Researcher: This site on ferredoxin mixes exposed loop backbone, small hydrophobic patches and charges of both signs. How can an antibody Fv match such varied chemistry?

Target: MGDRWHVEVDRSVCIGSGMCVGTAPDGFTLDTARQSHPTHPETDAAEKILEAAESCPVEAITLTLLGSGEVVFPPED

Starting design: VH: EVQLVESGGGLVKPGGSLRLSCAASGFTFIGYVMHWVRQTPEKRLEWVATINGHGDYTQFPDSVKGRFTISRDNAKNSLYLQMNSLRAEDTAVYYCARIGVDEDGYYYFGMGVWGQGTTVTVSS VL: DIVMTQTPLSLSVTPGQPASISCKSSQRPRRKNRILILNWYLQKPGQSPQLLIYYVSNRASGVPDRFSGSGSGTDFTLKISRVEAEDVGVYYCMQALKRPHTFGGGTKVEIK

Predicted structure:
Amino acid sequence: MGDRWHVEVDRSVCIGSGMCVGTAPDGFTLDTARQSHPTHPETDAAEKILEAAESCPVEAITLTLLGSGEVVFPPED
Amino acid sequence: EVQLVESGGGLVKPGGSLRLSCAASGFTFIGYVMHWVRQTPEKRLEWVATINGHGDYTQFPDSVKGRFTISRDNAKNSLYLQMNSLRAEDTAVYYCARIGVDEDGYYYFGMGVWGQGTTVTVSS
Amino acid sequence: DIVMTQTPLSLSVTPGQPASISCKSSQRPRRKNRILILNWYLQKPGQSPQLLIYYVSNRASGVPDRFSGSGSGTDFTLKISRVEAEDVGVYYCMQALKRPHTFGGGTKVEIK
Repeated sequence: MGDRWHVEVDRSVCIGSGMCVGTAPDGFTLDTARQSHPTHPETDAAEKILEAAESCPVEAITLTLLGSGEVVFPPED
Repeated sequence: EVQLVESGGGLVKPGGSLRLSCAASGFTFIGYVMHWVRQTPEKRLEWVATINGHGDYTQFPDSVKGRFTISRDNAKNSLYLQMNSLRAEDTAVYYCARIGVDEDGYYYFGMGVWGQGTTVTVSS
Repeated sequence: DIVMTQTPLSLSVTPGQPASISCKSSQRPRRKNRILILNWYLQKPGQSPQLLIYYVSNRASGVPDRFSGSGSGTDFTLKISRVEAEDVGVYYCMQALKRPHTFGGGTKVEIK
């Protein structure tokens, strides 16, 4: 049993780059206006989802621990 | 082939209003984040507004927030900037701009395509 | 707001010689491995700006390889290895690390 994450995409920041779907195709989808959405907003912790968040140039993806709300990504300043 | 054509610029008195349009062609308009950027008479470039593909999230710098509204009509491939309570410092050439696309088809943030600009002059 | 300071303000270059333009940001990104949204634009005389370099070092489509970008932290540089007549214009850097997105004041490049 691993950690579970809440996955959020900031719609005000997302540019529809396609990188998150390319990196984690099971974790993200693009709608008809190229807005990225988490496929499963509450999901098991996964390396590919973290990689997608880290590689997003506009930092539109936030990961938090389900339950506690502690931030997994982005790390604190 | 990708084209952005602005219109609606002109001379207006302080306190007045003006609506700019940008006609887009050569790409699937709804899929792109769009911007307005202006260039002052001193040749400084200033970001003015951003709108997402759906048109439901918009962003502005404090200098125009509350006075300017950005919108899009995805059926008409058109972007708009409604400018109210205009001030002398709003005098500029206004460009519409689209985000960039790399060789692999990934979009990147920035002004990858620019229109020719439309001139707004705010003067008494 | 992040202030982008460009130097020099203007530059006269003999054709075929290199040119270098500096852009310095007033703040650095907090995450060290973040992809830096630092772009370069050229406005040729009588034209709209055009994108040259995105994300510090990537050339936009159709941009000749004599243009290169580099930098990290707060210090960024655009280099032209051999200036040609069509390179004349005003060069601007832009950051989108933090809103509001801001441009440098511009560097005018002329042929001597």

Modeller: All structures and outcomes here are computed, not measured, so real binding may differ. Numbering runs sequentially along each chain. Binder residues carry VH or VL; the rest are the target's.

Researcher: With the start as the current lead, is binding tighter, looser or the same after VH D56N?

Modeller: Looser, by prediction. The CDR-H2 aspartate forms a salt bridge with target R11, while the asparagine design has no reliable pose. Losing the charge may be responsible.

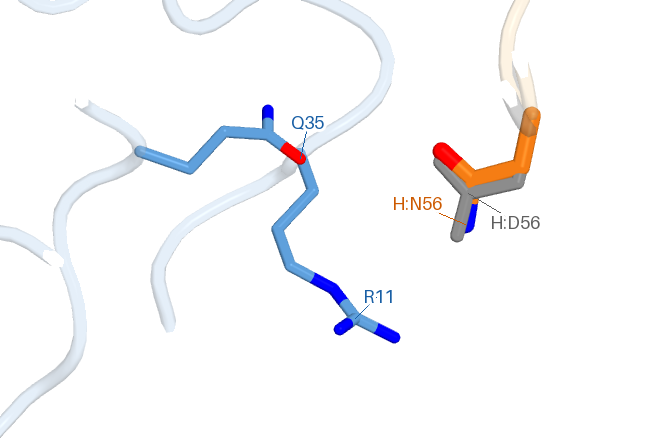
VH D56N near target R11 and Q35, with the old side chain gray, the new one orange and target residues blue. Throughout, dashed lines are the polar contacts of just the one model drawn; the description keeps to bonds found in a majority of the models.

Researcher: Does VH H54D with VL R30K sacrifice binding strength?

Modeller: Yes, predicted strength drops. The histidine hydrogen-bonds to target D31 and lies against A33, and the arginine pairs with D77. The new pose is uncertain. An aspartate might repel D31, but neither edit is tested alone.

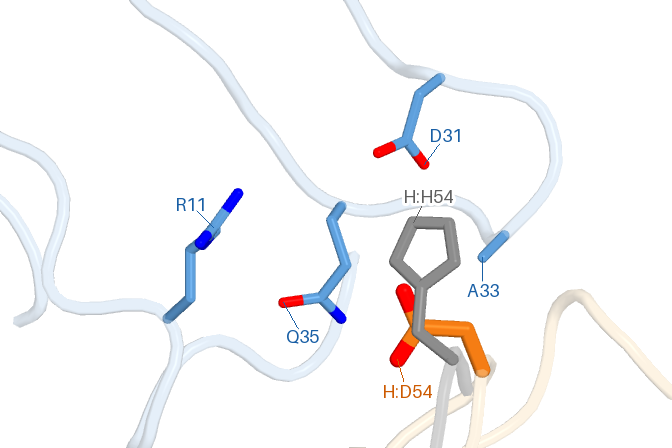
VH H54D with target R11, D31, A33 and Q35.

Researcher: What verdict would you give VH I99L?

Modeller: Neutral; predicted binding is about flat. In CDR-H3, isoleucine only grazes target I15, whereas leucine settles against it. The closer fit brings no clear benefit, so isoleucine stays.

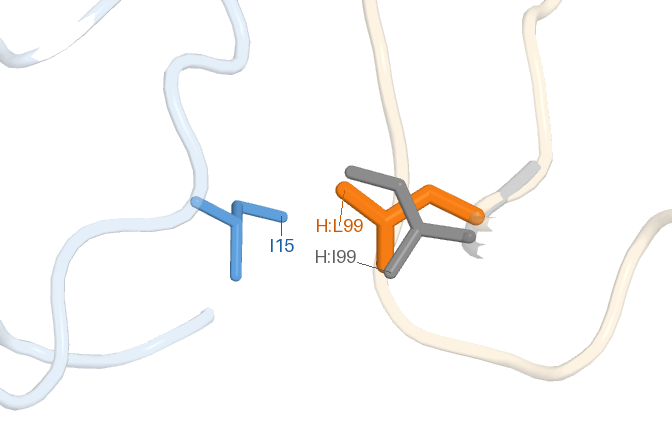
VH I99L beside target I15.

Researcher: After VH Y57T, does the Fv bind more or less avidly?

Modeller: Apparently neither; modelled binding looks unchanged. The CDR-H2 tyrosine covers target R11 and S12, and threonine reaches only S12. The ring seems dispensable, though the current lead retains it.

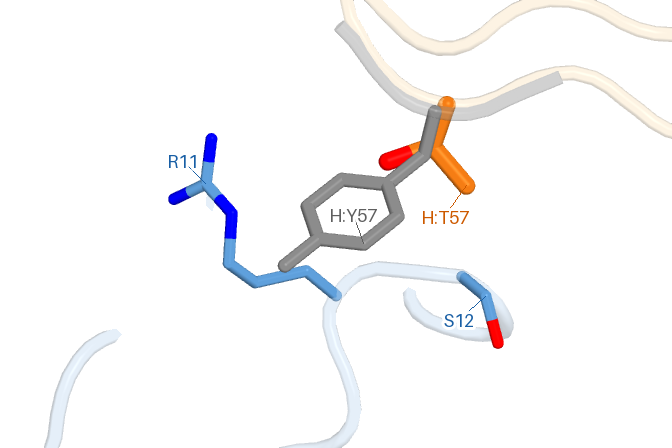
VH Y57T beside target R11 and S12.

Researcher: Does VH Y106N damage binding?

Modeller: It does; predicted binding suffers. This CDR-H3 tyrosine rests on target G18 and M19. The new design cannot be placed confidently, but a small amide probably covers that nonpolar surface poorly.

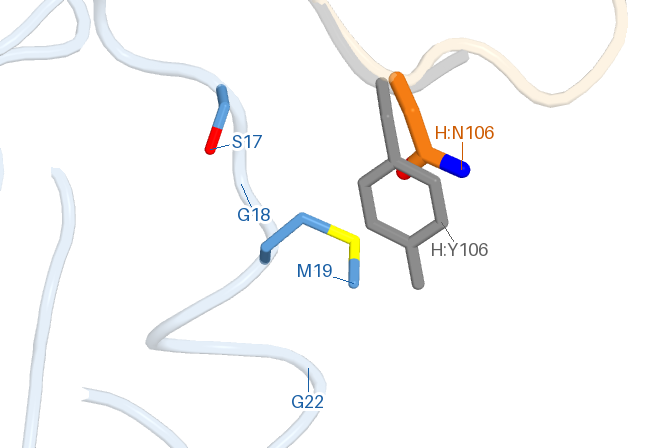
VH Y106N laid onto the earlier design's pose, with target S17, G18, M19 and G22.

Researcher: Is VH G105A likely to gain or lose affinity?

Modeller: It is expected to lose affinity. The glycine merely skirts target S17 and R34, and alanine gives no dependable pose. Contacts don't explain the loss; perhaps CDR-H3 needs glycine's backbone freedom.

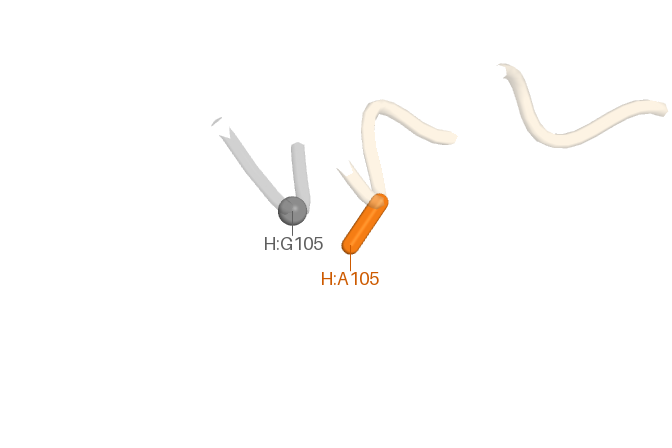
VH G105A, with no target residue close enough to draw.

Researcher: Tighter, looser or the same for VH D56Q with VH Y107N?

Modeller: Looser, as modelled, with no trustworthy pose. The edits remove both the charge facing target R11 and a ring lying across target G16, S17 and R34. Either loss could matter.

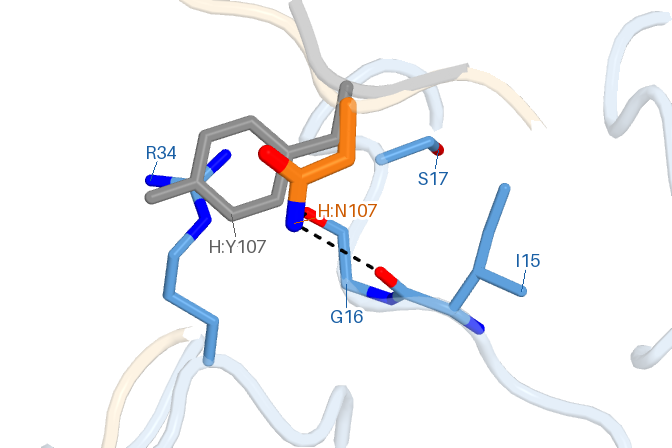
VH Y107N with target I15, G16, S17 and R34.

Researcher: Does VH N52Q with VL R31K cost binding strength?

Modeller: No, predicted strength improves, making this the current lead. The asparagine hardly reaches target R11 and Q35, while the longer glutamine hydrogen-bonds to the S12 backbone. In CDR-L1, the arginine's E59 salt bridge and P75 contact give way to lysine lying against E76 and D77, its backbone bonding to D77.

The neighbours shift too. VL K32 meets target E59, and the VL N33 and VL R34 backbones bond to it. VH D56 and VL R34 lose their salt bridges, and VL I37 leaves target V58. Neither edit can take sole credit.

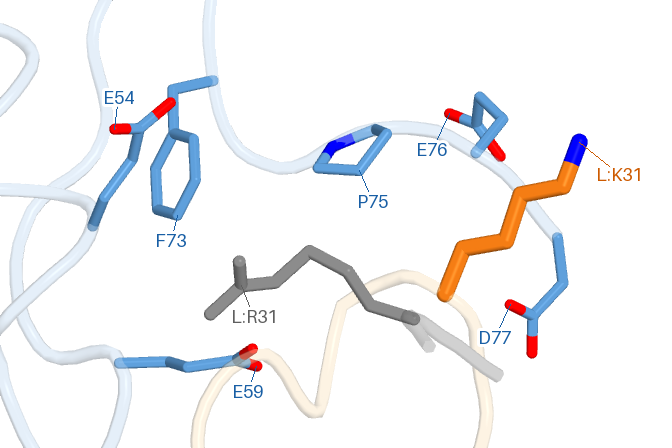
VL R31K with target E59, P75, E76 and D77.

Researcher: And your verdict on VL R34G?

Modeller: Unfavourable; computed binding goes down. Arginine touches target F73 and bonds through its backbone to E59; glycine holds no steady contact. Other residues gain backbone bonds, but VL R30 and VL K31 release D77, suggesting that the loop rearranges.

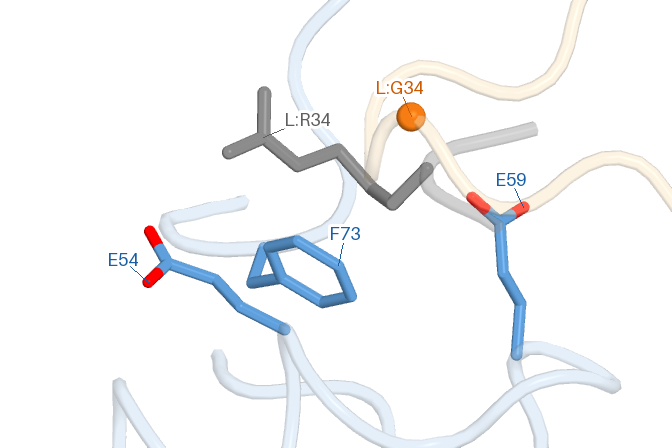
VL R34G with target E54, E59 and F73.

Researcher: Does VH G31T make binding more or less avid?

Modeller: More avid, the prediction suggests, and the edit joins the current lead. In CDR-H1, glycine only brushes target A33 and R34, while threonine supplies a side chain that rests against the latter. The VH G105 backbone also bonds to target R34, and VL N33 adds a hydrogen bond to E59. Filling a small gap may steady the interface.

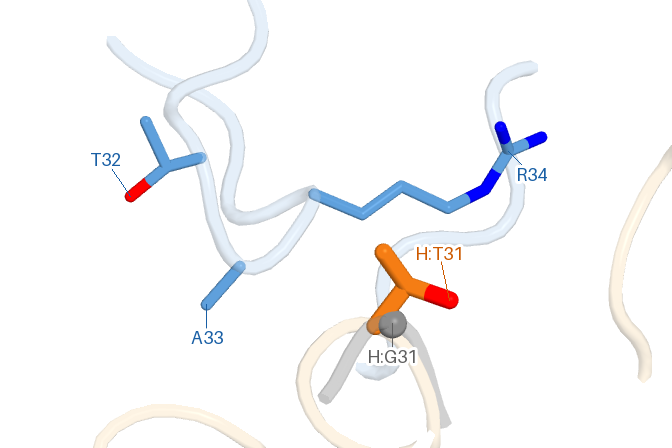
VH G31T beside target T32, A33 and R34.

Researcher: Assess whether VH V33K with VH Q52N damages binding.

Modeller: It does; modelled binding suffers. Lysine keeps valine's contact with target I15 and adds hydrogen bonds to the V13 and C14 backbones. At VH 52, both amides make only glancing contact in this comparison. Burying a charge may cost more than those bonds repay, though the edits aren't separated.

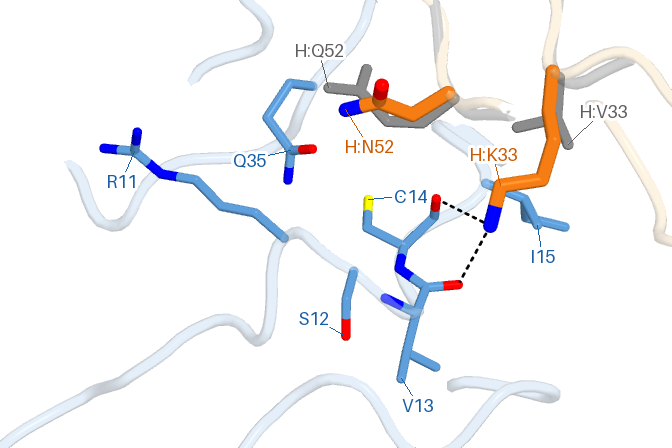
VH V33K and VH Q52N with target R11, V13, C14, I15 and Q35.

Researcher: Should VH Y106R gain or lose affinity?

Modeller: A loss is predicted. Arginine keeps tyrosine's contact with target M19 but misses G18, and VL R30 slips off D77. As with asparagine here, the missing flat ring is a plausible cause.

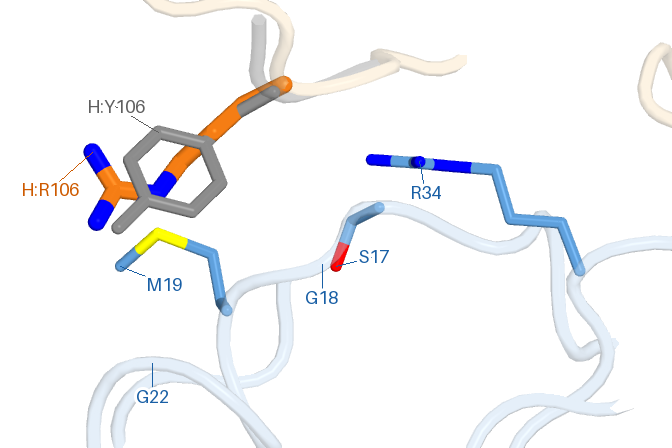
VH Y106R with target S17, G18, M19 and G22.

Researcher: Is VH Q52F tighter, looser or the same?

Modeller: Looser, by prediction. Phenylalanine replaces glutamine's light touch with packing along target S12, V13 and C14, while VL N33 loses its backbone bond to E59. Exposed target backbone may prefer a polar partner.

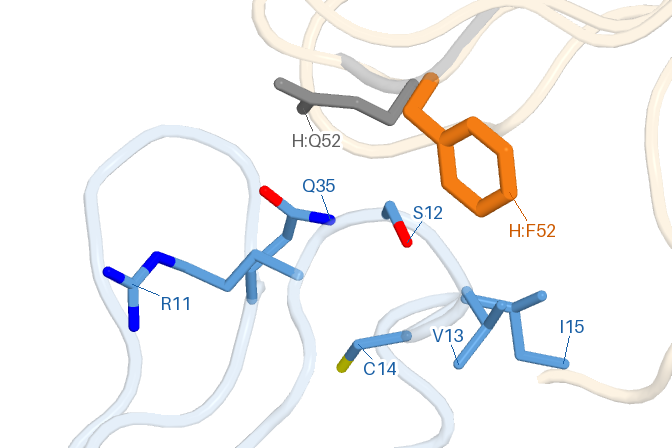
VH Q52F beside target S12, V13 and C14.

Researcher: Does VL K32Q with VL R34N sacrifice strength?

Modeller: Yes, predicted strength falls sharply. Glutamine keeps lysine's contact with target P74 but loses E59, and asparagine scarcely reaches E54, where arginine rests. The VL N33 backbone bond to E59 also goes. Removing two positive charges beside an acidic patch probably hurts.

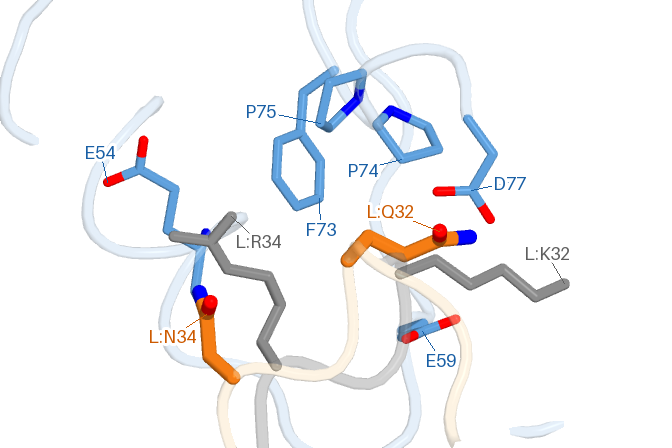
VL K32Q and VL R34N with target E54, E59, F73 and P74.

Researcher: How would you judge VL R34V?

Modeller: Unfavourably; expected binding goes down. Valine keeps the target E54 contact and adds F73, while VL I35 gains S55, so lost packing is no explanation. Arginine's charge or reach may matter, which also fits the glycine and asparagine designs.

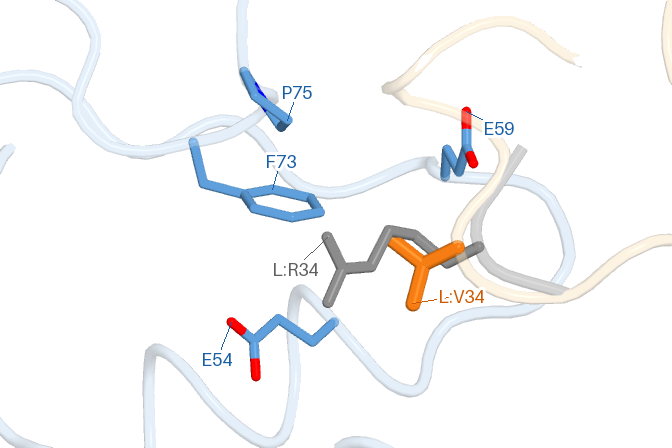
VL R34V with target E54, E59, F73 and P75.

Researcher: More or less avid after VH V33I with VH Y107N?

Modeller: Far less avid, as modelled. Isoleucine meets target I15 as valine does. Asparagine preserves the backbone-to-backbone bond with S17 and bonds to the G16 backbone, but loses tyrosine's packing against target S17 and R34. Elsewhere, VH Q52 bonds to Q35 and VH Y106 reaches S17. The lost ring is a suspect, although VH Y107N never appears alone.

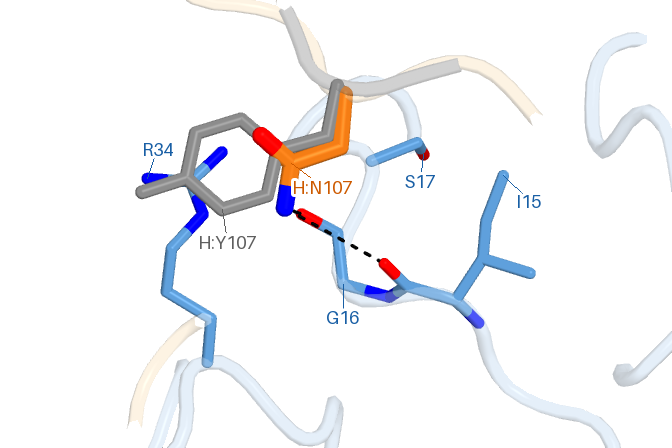
VH Y107N beside target I15, G16, S17 and R34.

Researcher: Does VH Y108T harm binding?

Modeller: It does, in the prediction. Both side chains only skim target I15, but the VH G105 backbone bond to target R34 disappears. Tyrosine may help by supporting the shape of CDR-H3.

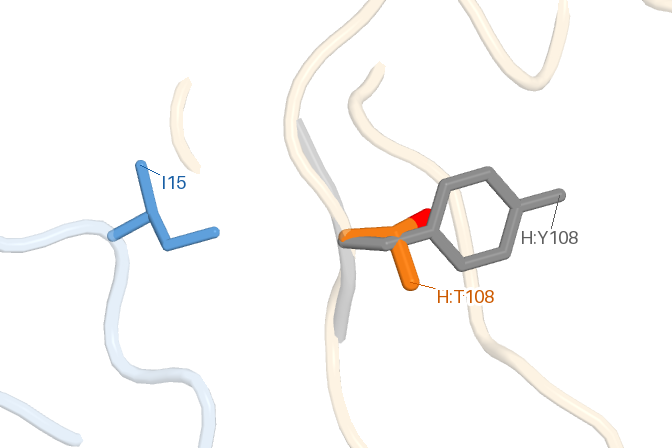
VH Y108T near target I15.

Researcher: Is VH F109L likely to gain or lose affinity?

Modeller: It is expected to gain, and becomes the current lead. Phenylalanine touches target I15 and V58, leucine keeps only I15, and VL N33 loses a hydrogen bond to E59. These contacts don't account for the gain; a smaller hydrophobic side chain may simply fit more easily.

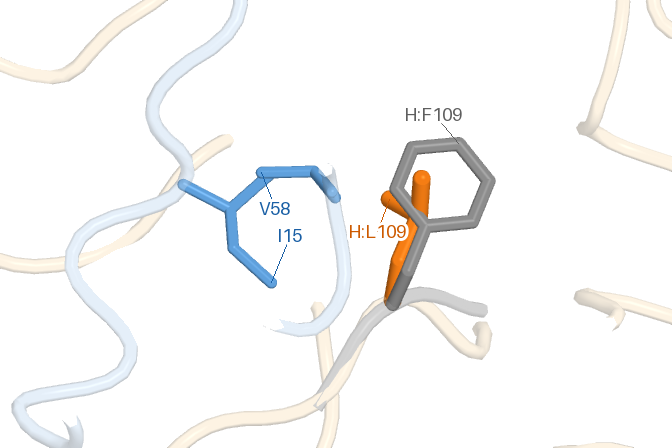
VH F109L with target I15 and V58.

Researcher: Which design ranks highest overall?

Modeller: The one carrying VH G31T, VH N52Q, VH F109L and VL R31K. Its predicted binding is far better than the start's, with moderate confidence in the interface.

Its sequence: VH: EVQLVESGGGLVKPGGSLRLSCAASGFTFITYVMHWVRQTPEKRLEWVATIQGHGDYTQFPDSVKGRFTISRDNAKNSLYLQMNSLRAEDTAVYYCARIGVDEDGYYYLGMGVWGQGTTVTVSS VL: DIVMTQTPLSLSVTPGQPASISCKSSQRPRKKNRILILNWYLQKPGQSPQLLIYYVSNRASGVPDRFSGSGSGTDFTLKISRVEAEDVGVYYCMQALKRPHTFGGGTKVEIK

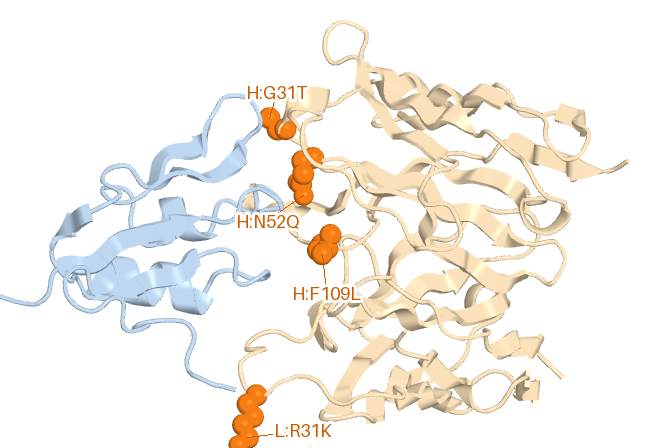
The whole final complex, with the target pale blue, the binder pale orange and side chains that differ from the start as orange spheres.

Researcher: So what does this target want from a binder?

Modeller: Along target G16 to M19, the predictions favour aromatic rings at VH 106 and probably VH 107, supported by VH G105 and VH Y108. Target I15 suits modest hydrophobic partners, VH V33 and VH L109, while VH T31 covers target A33 and R34. Polar partners line the edge: VH Q52 and VH Q59 at the S12 backbone, and VH H54 at D31. The acidic patch of E54, E59 and D77 appears to favour a basic CDR-L1, especially VL R34.

The predictions argue against stripping that loop's charge, neutralising VH D56, replacing the CDR-H3 tyrosines or putting phenylalanine at VH 52. Added contacts alone are a poor guide, since several designs gain them and still lose predicted affinity.